# Antibody substitutions against a Clostridium sigma subunit

The target was RNA polymerase subunit sigma from Clostridium.

Target sequence: MINLNDYENRTIEFKIGNKTVSVKEASNNLYEKMINYEAITDNKEAIKEQRKLVLEQLNRNKEGIKFTTKDIEELPQAAVIRVYQEVGMLTRKALENPN

Starting antibody Fv, numbered sequentially along each chain: VH: EVQLVQSGAEVKKPGESLKISCKGSGYTLTDPWFGWVRQMPGKGLEWMGIIFIAKSDTRYSPSFQGQVTISADKSITTAYLQWSSLKASDTAMYYCARSLSLYPTKYWGQGTLVTVSS VL: DIVMTQTPLSSPVTLGQPASISCRSSQSLVSERRPMALSWLQQRPGQPPRLLIYDVSYRASGVPDRFSGSGAGTDFTLKISRVEAEDVGVYYCMQLTYYPYTFGGGTKVEIK

Predicted starting complex, target first:
Amino acid sequence: MINLNDYENRTIEFKIGNKTVSVKEASNNLYEKMINYEAITDNKEAIKEQRKLVLEQLNRNKEGIKFTTKDIEELPQAAVIRVYQEVGMLTRKALENPN
Amino acid sequence: EVQLVQSGAEVKKPGESLKISCKGSGYTLTDPWFGWVRQMPGKGLEWMGIIFIAKSDTRYSPSFQGQVTISADKSITTAYLQWSSLKASDTAMYYCARSLSLYPTKYWGQGTLVTVSS
Amino acid sequence: DIVMTQTPLSSPVTLGQPASISCRSSQSLVSERRPMALSWLQQRPGQPPRLLIYDVSYRASGVPDRFSGSGAGTDFTLKISRVEAEDVGVYYCMQLTYYPYTFGGGTKVEIK
């Protein structure tokens, strides 16, 4: 039996407030949204889309913690960028080394 | 696994047209952008432009806007670089690379040497 | 366009000794939408460029840990802790934060 949950072992930890969150690599669907985000040329549109992606990224965690749009709005923009970057790196490293 | 294979070397005369290609293989979901980079003999690297294959969305460096055409064929995951009228100053090595703005070009083609002389 | 200025232009180094390459951008690479997208590429003689470092300090997979990147804003550095014979080549910085993407002029590393 092949357990597809075994492919969700790769995570990156973030500390947000007092919570530690083990965020998973992006699913194929989320990764496609990340790629489409990279094509956005208008900076205001891009920042709005990035916040939506970061919310979705953070909500893919092992702890079952649910973040809201308000939680993302309370983060400094530099932190939002950092989350996006780290999940992107995790996902691409996993794609390069699938086992 | 991921490979970029470019078309072979070209020897051309000024005024001739040319279209060179870069075919990607491997994971198509991971990097939809193909970029083109020029390296003139003995010189450094110059970014020419980039294309988002899925939408044929092309962005040129100002130095190359109107000088070349970047295009793609999504069905075969291939990007193209094309001149309508070559000049001797187009003599250079041309590289393709896969690029995302968050993940810079990890994969490079082997290069296509274009020689333009009378 | 953002001008990327590399120093030195040539870096002859004794095997096993460190090398340090500087890259300065004509404007800050800090962005509201992405991390500072400053990369370092290596081009060995007769070969295509190879990605070493992306986003200032992150090593690409397969790159030895003797390569490291640092910097912020407009000033960036690539270090090779112990130069090996295979490290001979030209090193380029490249910014991908703002269109159009631009390269530094290159730094030739050679064994003396």
């Amino acid at each position: 039996m092949i357990n597809l949950n075994d492919y969700e072992n790769r995570t990156i930890e973030f500390k947000i407030g007092n919570k530690t969150v083990s965020v998973k690599e992006a699913s194929n669907n989320l990764y496609e949204k990340m790629i489409n985000y990279e094509a956005i040329t208008d900076n205001k549109e891009a920042i709005k889309e990035q916040r939506k992606l970061v919310l979705e990224q953070l909500n893919r965690n092992k702890e079952g913690i649910k973040f809201t749009t308000k939680d993302i709005e309370e983060l400094p923009q530099a932190a939002v960028i950092r989350v996006y970057q780290e999940v992107g790196m995790l996902t691409r490293k996993a794609l390069e080394n699938p086992n | 696994e991921v490979q970029l294979v470019q078309s072979g070397a070209e020897v051309k005369k000024p005024g001739e047209s040319l279209k060179i290609s870069c075919k990607g293989s491997g994971y198509t979901l991971t990097d939809p952008w193909f970029g083109w980079v020029r390296q003139m003999p003995g010189k450094g690297l110059e970014w020419m432009g980039i294309i988002f294959i899925a939408k044929s969305d092309t962005r040129y460096s100002p130095s190359f806007q109107g000088q070349v055409t970047i295009s793609a064929d999504k069905s075969i995951t291939t990007a193209y670089l094309q001149w309508s009228s070559l000049k001797a100053s187009d003599t250079a090595m041309y590289y393709c690379a896969r690029s995302l703005s968050l993940y810079p070009t990890k994969y490079w083609g082997q290069g296509t040497l274009v020689t333009v002389s009378s | 366009d953002i001008v990327m200025t590399q120093t030195p232009l040539s870096s002859p180094v004794t095997l096993g000794q460190p090398a340090s390459i500087s890259c300065r951008s004509s404007q800050s690479l800090v962005s509201e939408r992405r991390p500072m997208a400053l990369s370092w590429l290596q081009q060995r003689p007769g070969q295509p460029p190879r990605l070493l470092i992306y986003d200032v300090s992150y090593r690409a997979s397969g790159v030895p840990d003797r390569f490291s990147g640092s910097g912020a804003g407009t000033d960036f550095t690539l270090k090779i802790s112990r130069v090996e014979a295979e490290d001979v080549g030209v090193y380029y910085c490249m910014q991908l934060t703002y269109y159009p993407y631009t390269f530094g002029g290159g730094t030739k590393v050679e064994i003396k």

All structures and effects of substitutions described here were predicted by computation, not measured.

1. The first design paired heavy-chain Leu100Val with light-chain Glu32Ser, and predicted binding was essentially unchanged. The starting antibody could not be placed reliably on the target, so there were no earlier contacts to compare. In the variant, heavy-chain Val100 grazed target Tyr31, and light-chain Ser32 made a backbone hydrogen bond to target Gln77. The starting sequence remained the working design.

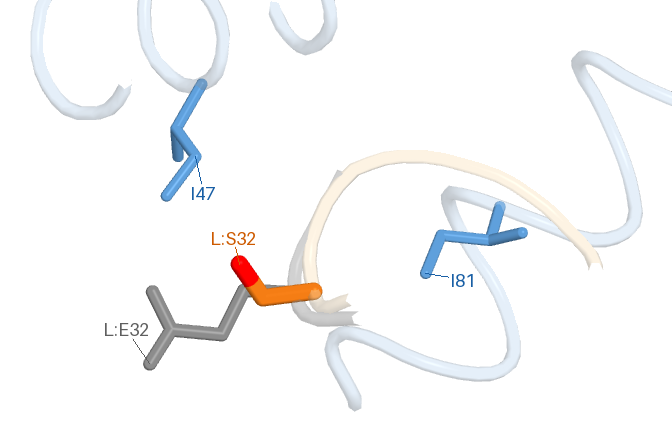
Light-chain Glu32Ser, with the old side chain in gray, the new one in orange, and target Ile47 and Ile81 in blue. Each close-up shows one of several predicted models, with close polar atoms joined by dashes; the text goes by what most predictions agree on, which may be fewer bonds.

2. Heavy-chain Tyr103Ala with light-chain Pro35Lys reduced predicted binding. These substitutions removed an aromatic ring from CDR-H3 and a backbone constraint from CDR-L1. Neither this design nor its parent had a dependable placement, so contacts could not explain the decline.

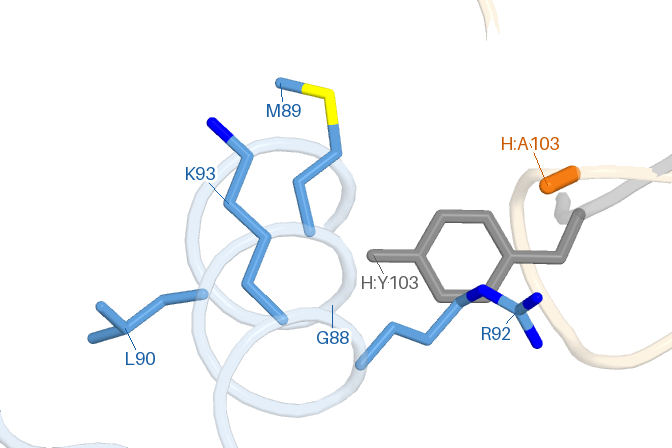
Heavy-chain Tyr103Ala, with target Met89, Arg92 and Lys93.

3. With heavy-chain Asp31Leu and Leu102Ile, predicted affinity rose. The antibody now took up a defined position, with heavy-chain Ile102 against target Tyr84 and its backbone hydrogen-bonded to target Arg92. Heavy-chain Leu31 made no consistent contact. A branched hydrocarbon suits an aromatic neighbor, but removing the aspartate's charge may also have mattered. Both substitutions entered the working design.

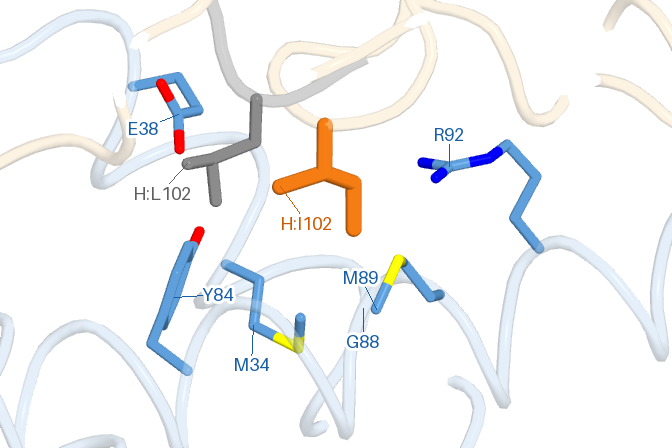
Heavy-chain Leu102Ile, with target Glu38, Tyr84 and Arg92.

4. Heavy-chain Pro32Val, Phe52Tyr and Lys106Asp, together with light-chain Glu32Asp, left predicted affinity about level. On the heavy chain, Val32 lost proline's contact with target Ile35, and Asp106 put a negative charge near target Glu96. Heavy-chain Tyr52 traded packing on target Ala39 for a hydrogen bond to target Asn36, while heavy-chain Leu31 reached target Tyr31. Light-chain Asp32 kept the backbone bond to target Gln77, but light-chain Arg33 lost its bond to target Asn43. Gains and losses may have cancelled, and nothing was carried forward.

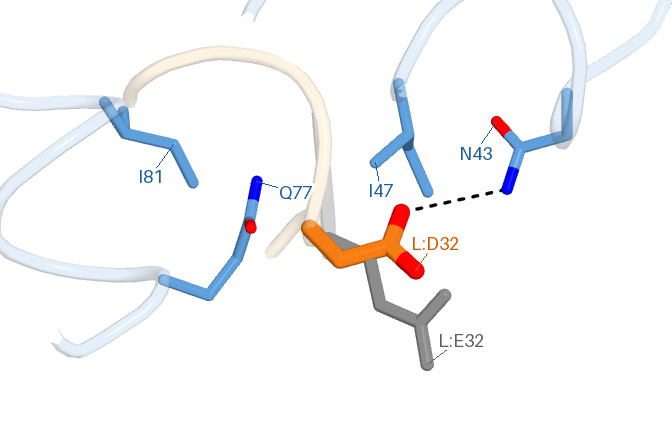
Light-chain Glu32Asp, with target Asn43, Ile47 and Gln77.

5. Heavy-chain Leu100Arg alone lowered predicted affinity. The leucine had rested against target Arg92, whereas the variant had no reliable binding position. Repulsion between arginines was one possibility, but without a dependable structure the cause stayed uncertain.

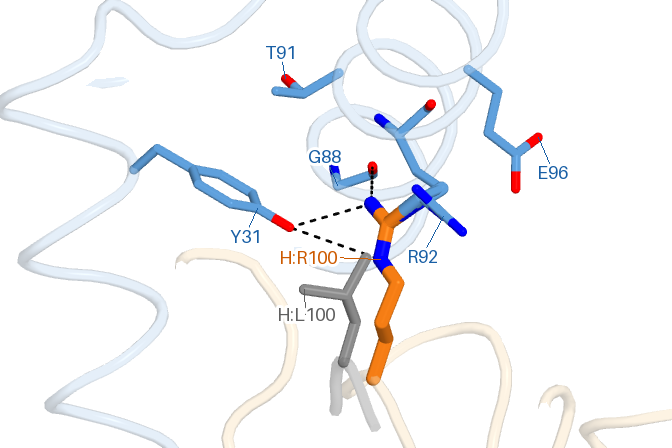
Heavy-chain Leu100Arg, with target Tyr31, Arg92 and Glu96.

6. Light-chain Tyr58Val reduced predicted binding. This CDR-L2 tyrosine had hydrogen-bonded to target Glu86 and lain against target Met89, and with valine the complex became uncertain. Valine is shorter and lacks both ring and hydroxyl, so it probably could not engage that helix in the same way.

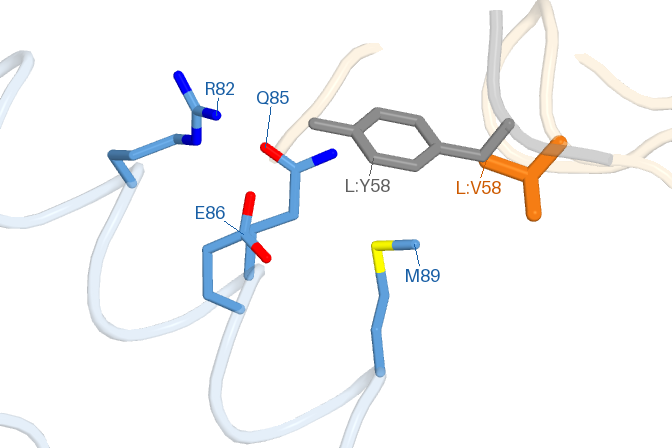
Light-chain Tyr58Val, with target Gln85, Glu86 and Met89.

7. After light-chain Arg33Leu, predicted binding was much the same. Arginine's hydrogen bonds to target Asn43 and the backbone of target Ile40 disappeared, but leucine nestled against target Asn43, Ala46 and Ile47. Its backbone still bonded to target Tyr37 and Gln50, and light-chain Pro35 gained contact with target Tyr84. Packing apparently offset the lost polar contacts. The working design kept arginine.

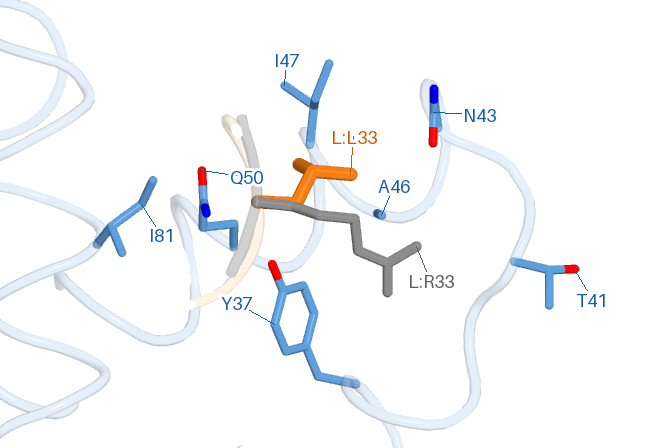
Light-chain Arg33Leu, with target Tyr37, Asn43, Ala46, Ile47 and Gln50.

8. Heavy-chain Ser101Asn, Tyr103Arg and Tyr107Arg were combined with light-chain Pro35Leu, and predicted affinity fell. In the working design, heavy-chain Ser101 hydrogen-bonded to target Glu38, heavy-chain Tyr103 leaned on target Arg92, and heavy-chain Tyr107 brushed target Glu96. Light-chain Pro35 sat against target Ile81 and Gln85. The variant could not be positioned with confidence, and no single substitution could be blamed.

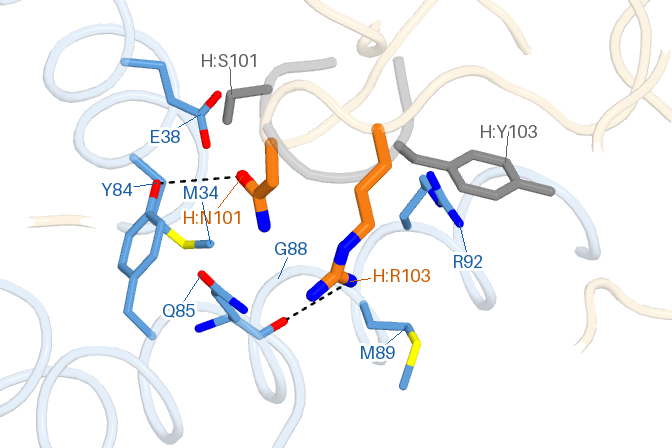
Heavy-chain Ser101Asn and Tyr103Arg, with target Glu38, Tyr84 and Arg92.

9. Heavy-chain Trp33Phe, Leu100Arg and Thr105Ile, plus light-chain Arg34Tyr, greatly improved predicted binding. Heavy-chain Arg100 kept leucine's packing on target Arg92, extended it to target Leu95, and made a backbone hydrogen bond to target Tyr31. Light-chain Tyr34 exchanged arginine's salt bridge with target Glu38 for packing against target Tyr84 and Gln85. Heavy-chain Phe33 lost tryptophan's contact with target Ala39, and heavy-chain position 105 still had no consistent partner. Elsewhere, heavy-chain Tyr103 settled against target Glu38 and heavy-chain Lys106 formed a salt bridge with target Glu96, while heavy-chain Tyr27 and Arg59 lost contacts. Because Leu100Arg alone had been unfavorable, its effect may have depended on this rearranged interface, or its companions may have outweighed it. All four substitutions joined the working design.

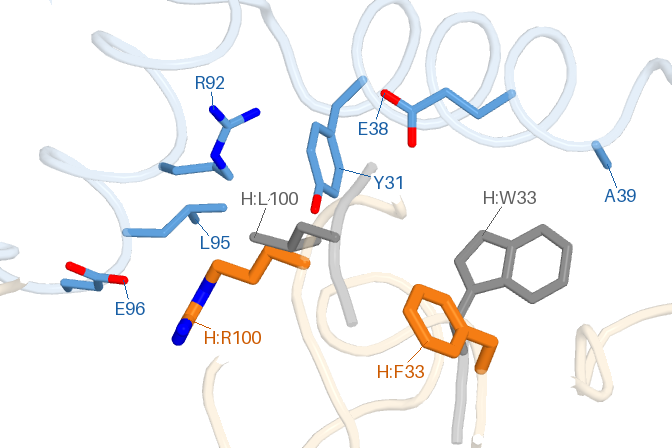
Heavy-chain Leu100Arg and Trp33Phe, with target Tyr31, Ala39, Arg92 and Leu95.

10. With heavy-chain Pro32Val, predicted affinity fell sharply. The proline had packed against target Ile35, and the variant lacked a well-defined complex. Valine is also nonpolar, so proline's ring shape or its restraint on CDR-H1 probably mattered. The same substitution had passed without net cost in design 4, where the background and accompanying substitutions differed.

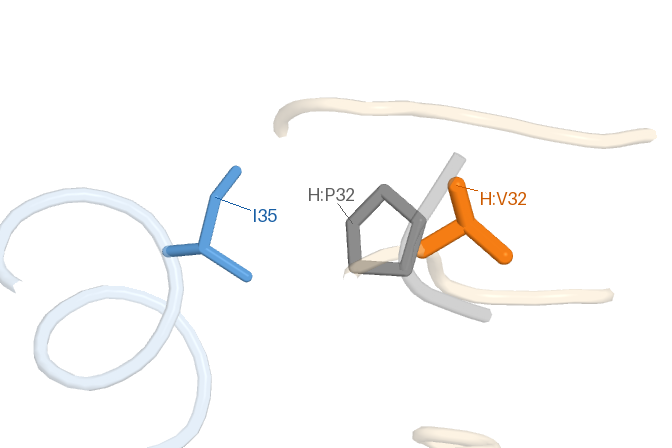
Heavy-chain Pro32Val, with target Ile35.

11. Light-chain Glu32Leu greatly reduced predicted binding. Glutamate had lain against target Ile47 and bonded through its backbone to target Gln77, whereas leucine left the antibody's position unresolved. Serine and aspartate had both allowed that backbone bond in earlier combinations, suggesting that this loop position preferred a polar residue despite its nonpolar neighbor.

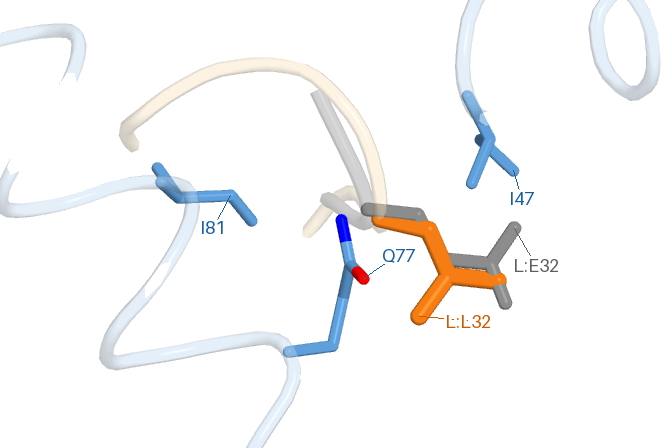
Light-chain Glu32Leu, with target Ile47, Gln77 and Ile81.

12. Heavy-chain Pro104Val raised predicted affinity. Proline had packed against target Arg92, which valine only skimmed, so the local contact did not explain the gain. Light-chain Asp55, however, now packed against target Gln85. Releasing proline's constraint on CDR-H3 may have let the two chains settle more favorably. Valine was carried into the working design.

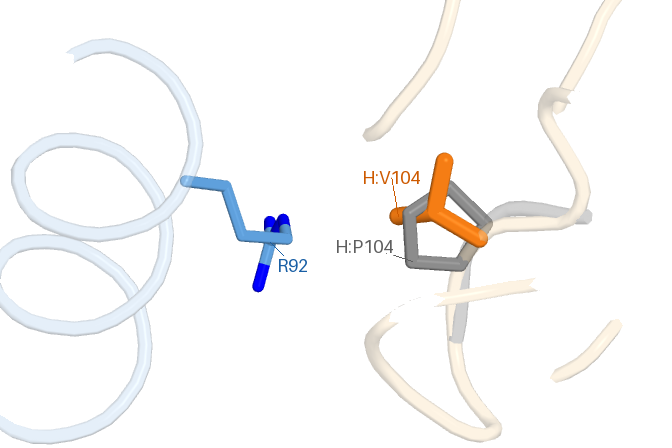
Heavy-chain Pro104Val, with target Arg92.

13. When heavy-chain Thr30Leu and Phe52Tyr were combined with light-chain Tyr54Phe and Tyr58Phe, predicted affinity fell steeply. Heavy-chain Leu30 stayed against target Leu95 but replaced packing on target Tyr31 with a backbone hydrogen bond. Heavy-chain Tyr52 kept its contacts with target Ile35 and Ala39 and added a hydrogen bond to target Asn36. Both new light-chain phenylalanines still met target Met89, although light-chain Asp55 lost its packing on target Gln85. These modest differences did not readily account for so large a drop.

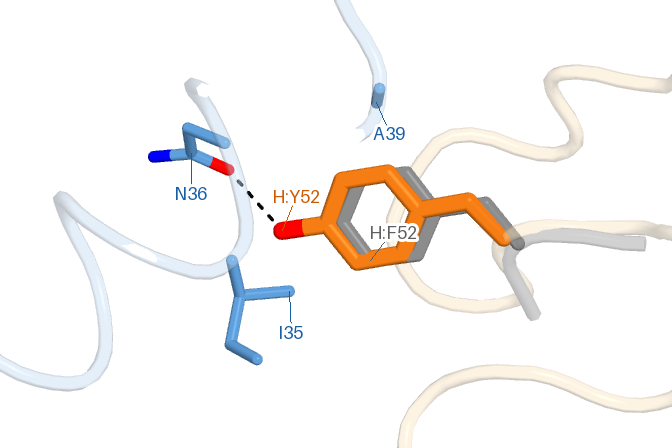
Heavy-chain Phe52Tyr, with target Ile35, Asn36 and Ala39.

14. Heavy-chain Pro32Met and Ile102Asn left predicted binding much reduced. Heavy-chain Met32 still touched target Ile35, and heavy-chain Asn102 kept isoleucine's contacts with target Glu38 while adding a bond to that residue's backbone. Yet the antibody shifted, losing packing between heavy-chain Arg59 and target Thr41, heavy-chain Lys106 and target Glu96, and light-chain Arg33 and target Tyr37. Either substitution could have disturbed the wider fit, which apparently mattered more than the added hydrogen bond.

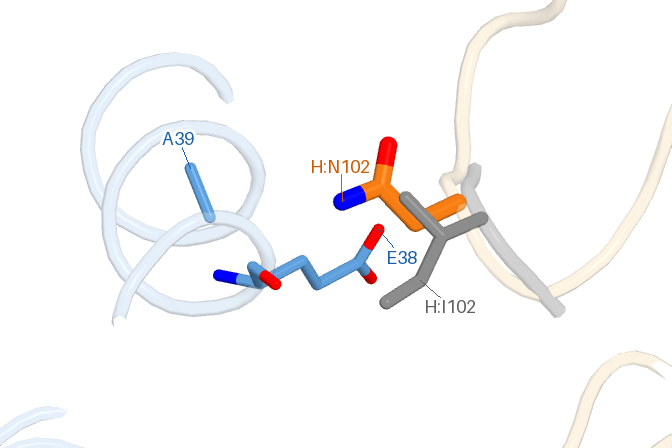
Heavy-chain Ile102Asn, with target Glu38 and Ala39.

15. With heavy-chain Lys106Asp, predicted affinity fell. Lysine had packed against target Glu96 and formed a salt bridge with it, whereas aspartate brought like charges together. Heavy-chain Arg100 took over the salt bridge, and heavy-chain Ser101 lost packing on target Arg92. The charge reversal probably showed its cost here because, unlike in design 4, there was an established ion pair to break.

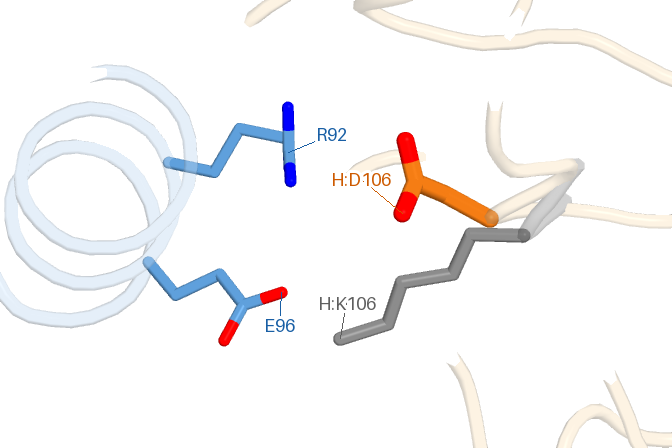
Heavy-chain Lys106Asp, with target Arg92 and Glu96.

Design 12 was the best overall, with a confidently modelled interface and predicted binding far above that of the start. It carried heavy-chain Asp31Leu, Trp33Phe, Leu100Arg, Leu102Ile, Pro104Val and Thr105Ile, together with light-chain Arg34Tyr.

Final sequence: VH: EVQLVQSGAEVKKPGESLKISCKGSGYTLTLPFFGWVRQMPGKGLEWMGIIFIAKSDTRYSPSFQGQVTISADKSITTAYLQWSSLKASDTAMYYCARSRSIYVIKYWGQGTLVTVSS VL: DIVMTQTPLSSPVTLGQPASISCRSSQSLVSERYPMALSWLQQRPGQPPRLLIYDVSYRASGVPDRFSGSGAGTDFTLKISRVEAEDVGVYYCMQLTYYPYTFGGGTKVEIK

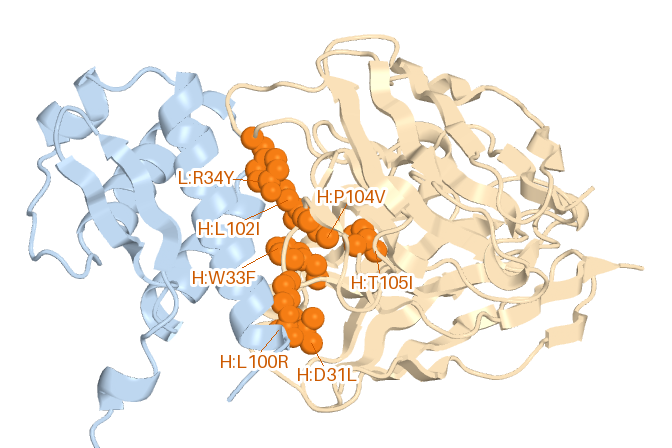
The whole final complex, with the target in pale blue, the antibody in pale orange, and side chains that differ from the start as orange spheres.

On the heavy chain, the predictions favored rings against target Ile35, supplied by Pro32, Phe33 and Phe52, with the clearest evidence for the proline. In CDR-H3, they favored a small hydrogen-bonding Ser101, a nonpolar Ile102 and an aromatic Tyr103 around target Glu38, although these were never tested singly. Single substitutions supported valine over proline at heavy-chain position 104, and a positive heavy-chain Lys106 facing target Glu96. The long side chain of heavy-chain Arg100 fitted along target Arg92 and Leu95, but only in the company of other substitutions.

On the light chain, the predictions favored a polar residue at position 32, and backbone hydrogen bonds from position 33, whether arginine or leucine, to target Tyr37 and Gln50. Light-chain Tyr34, Pro35 and Asp55 covered the patch formed by target Ile81, Tyr84 and Gln85, while the aromatic light-chain Tyr54 and Tyr58 met target Met89. The substitutions most clearly disfavored were valine at heavy-chain position 32, aspartate at heavy-chain position 106, leucine at light-chain position 32 and valine at light-chain position 58.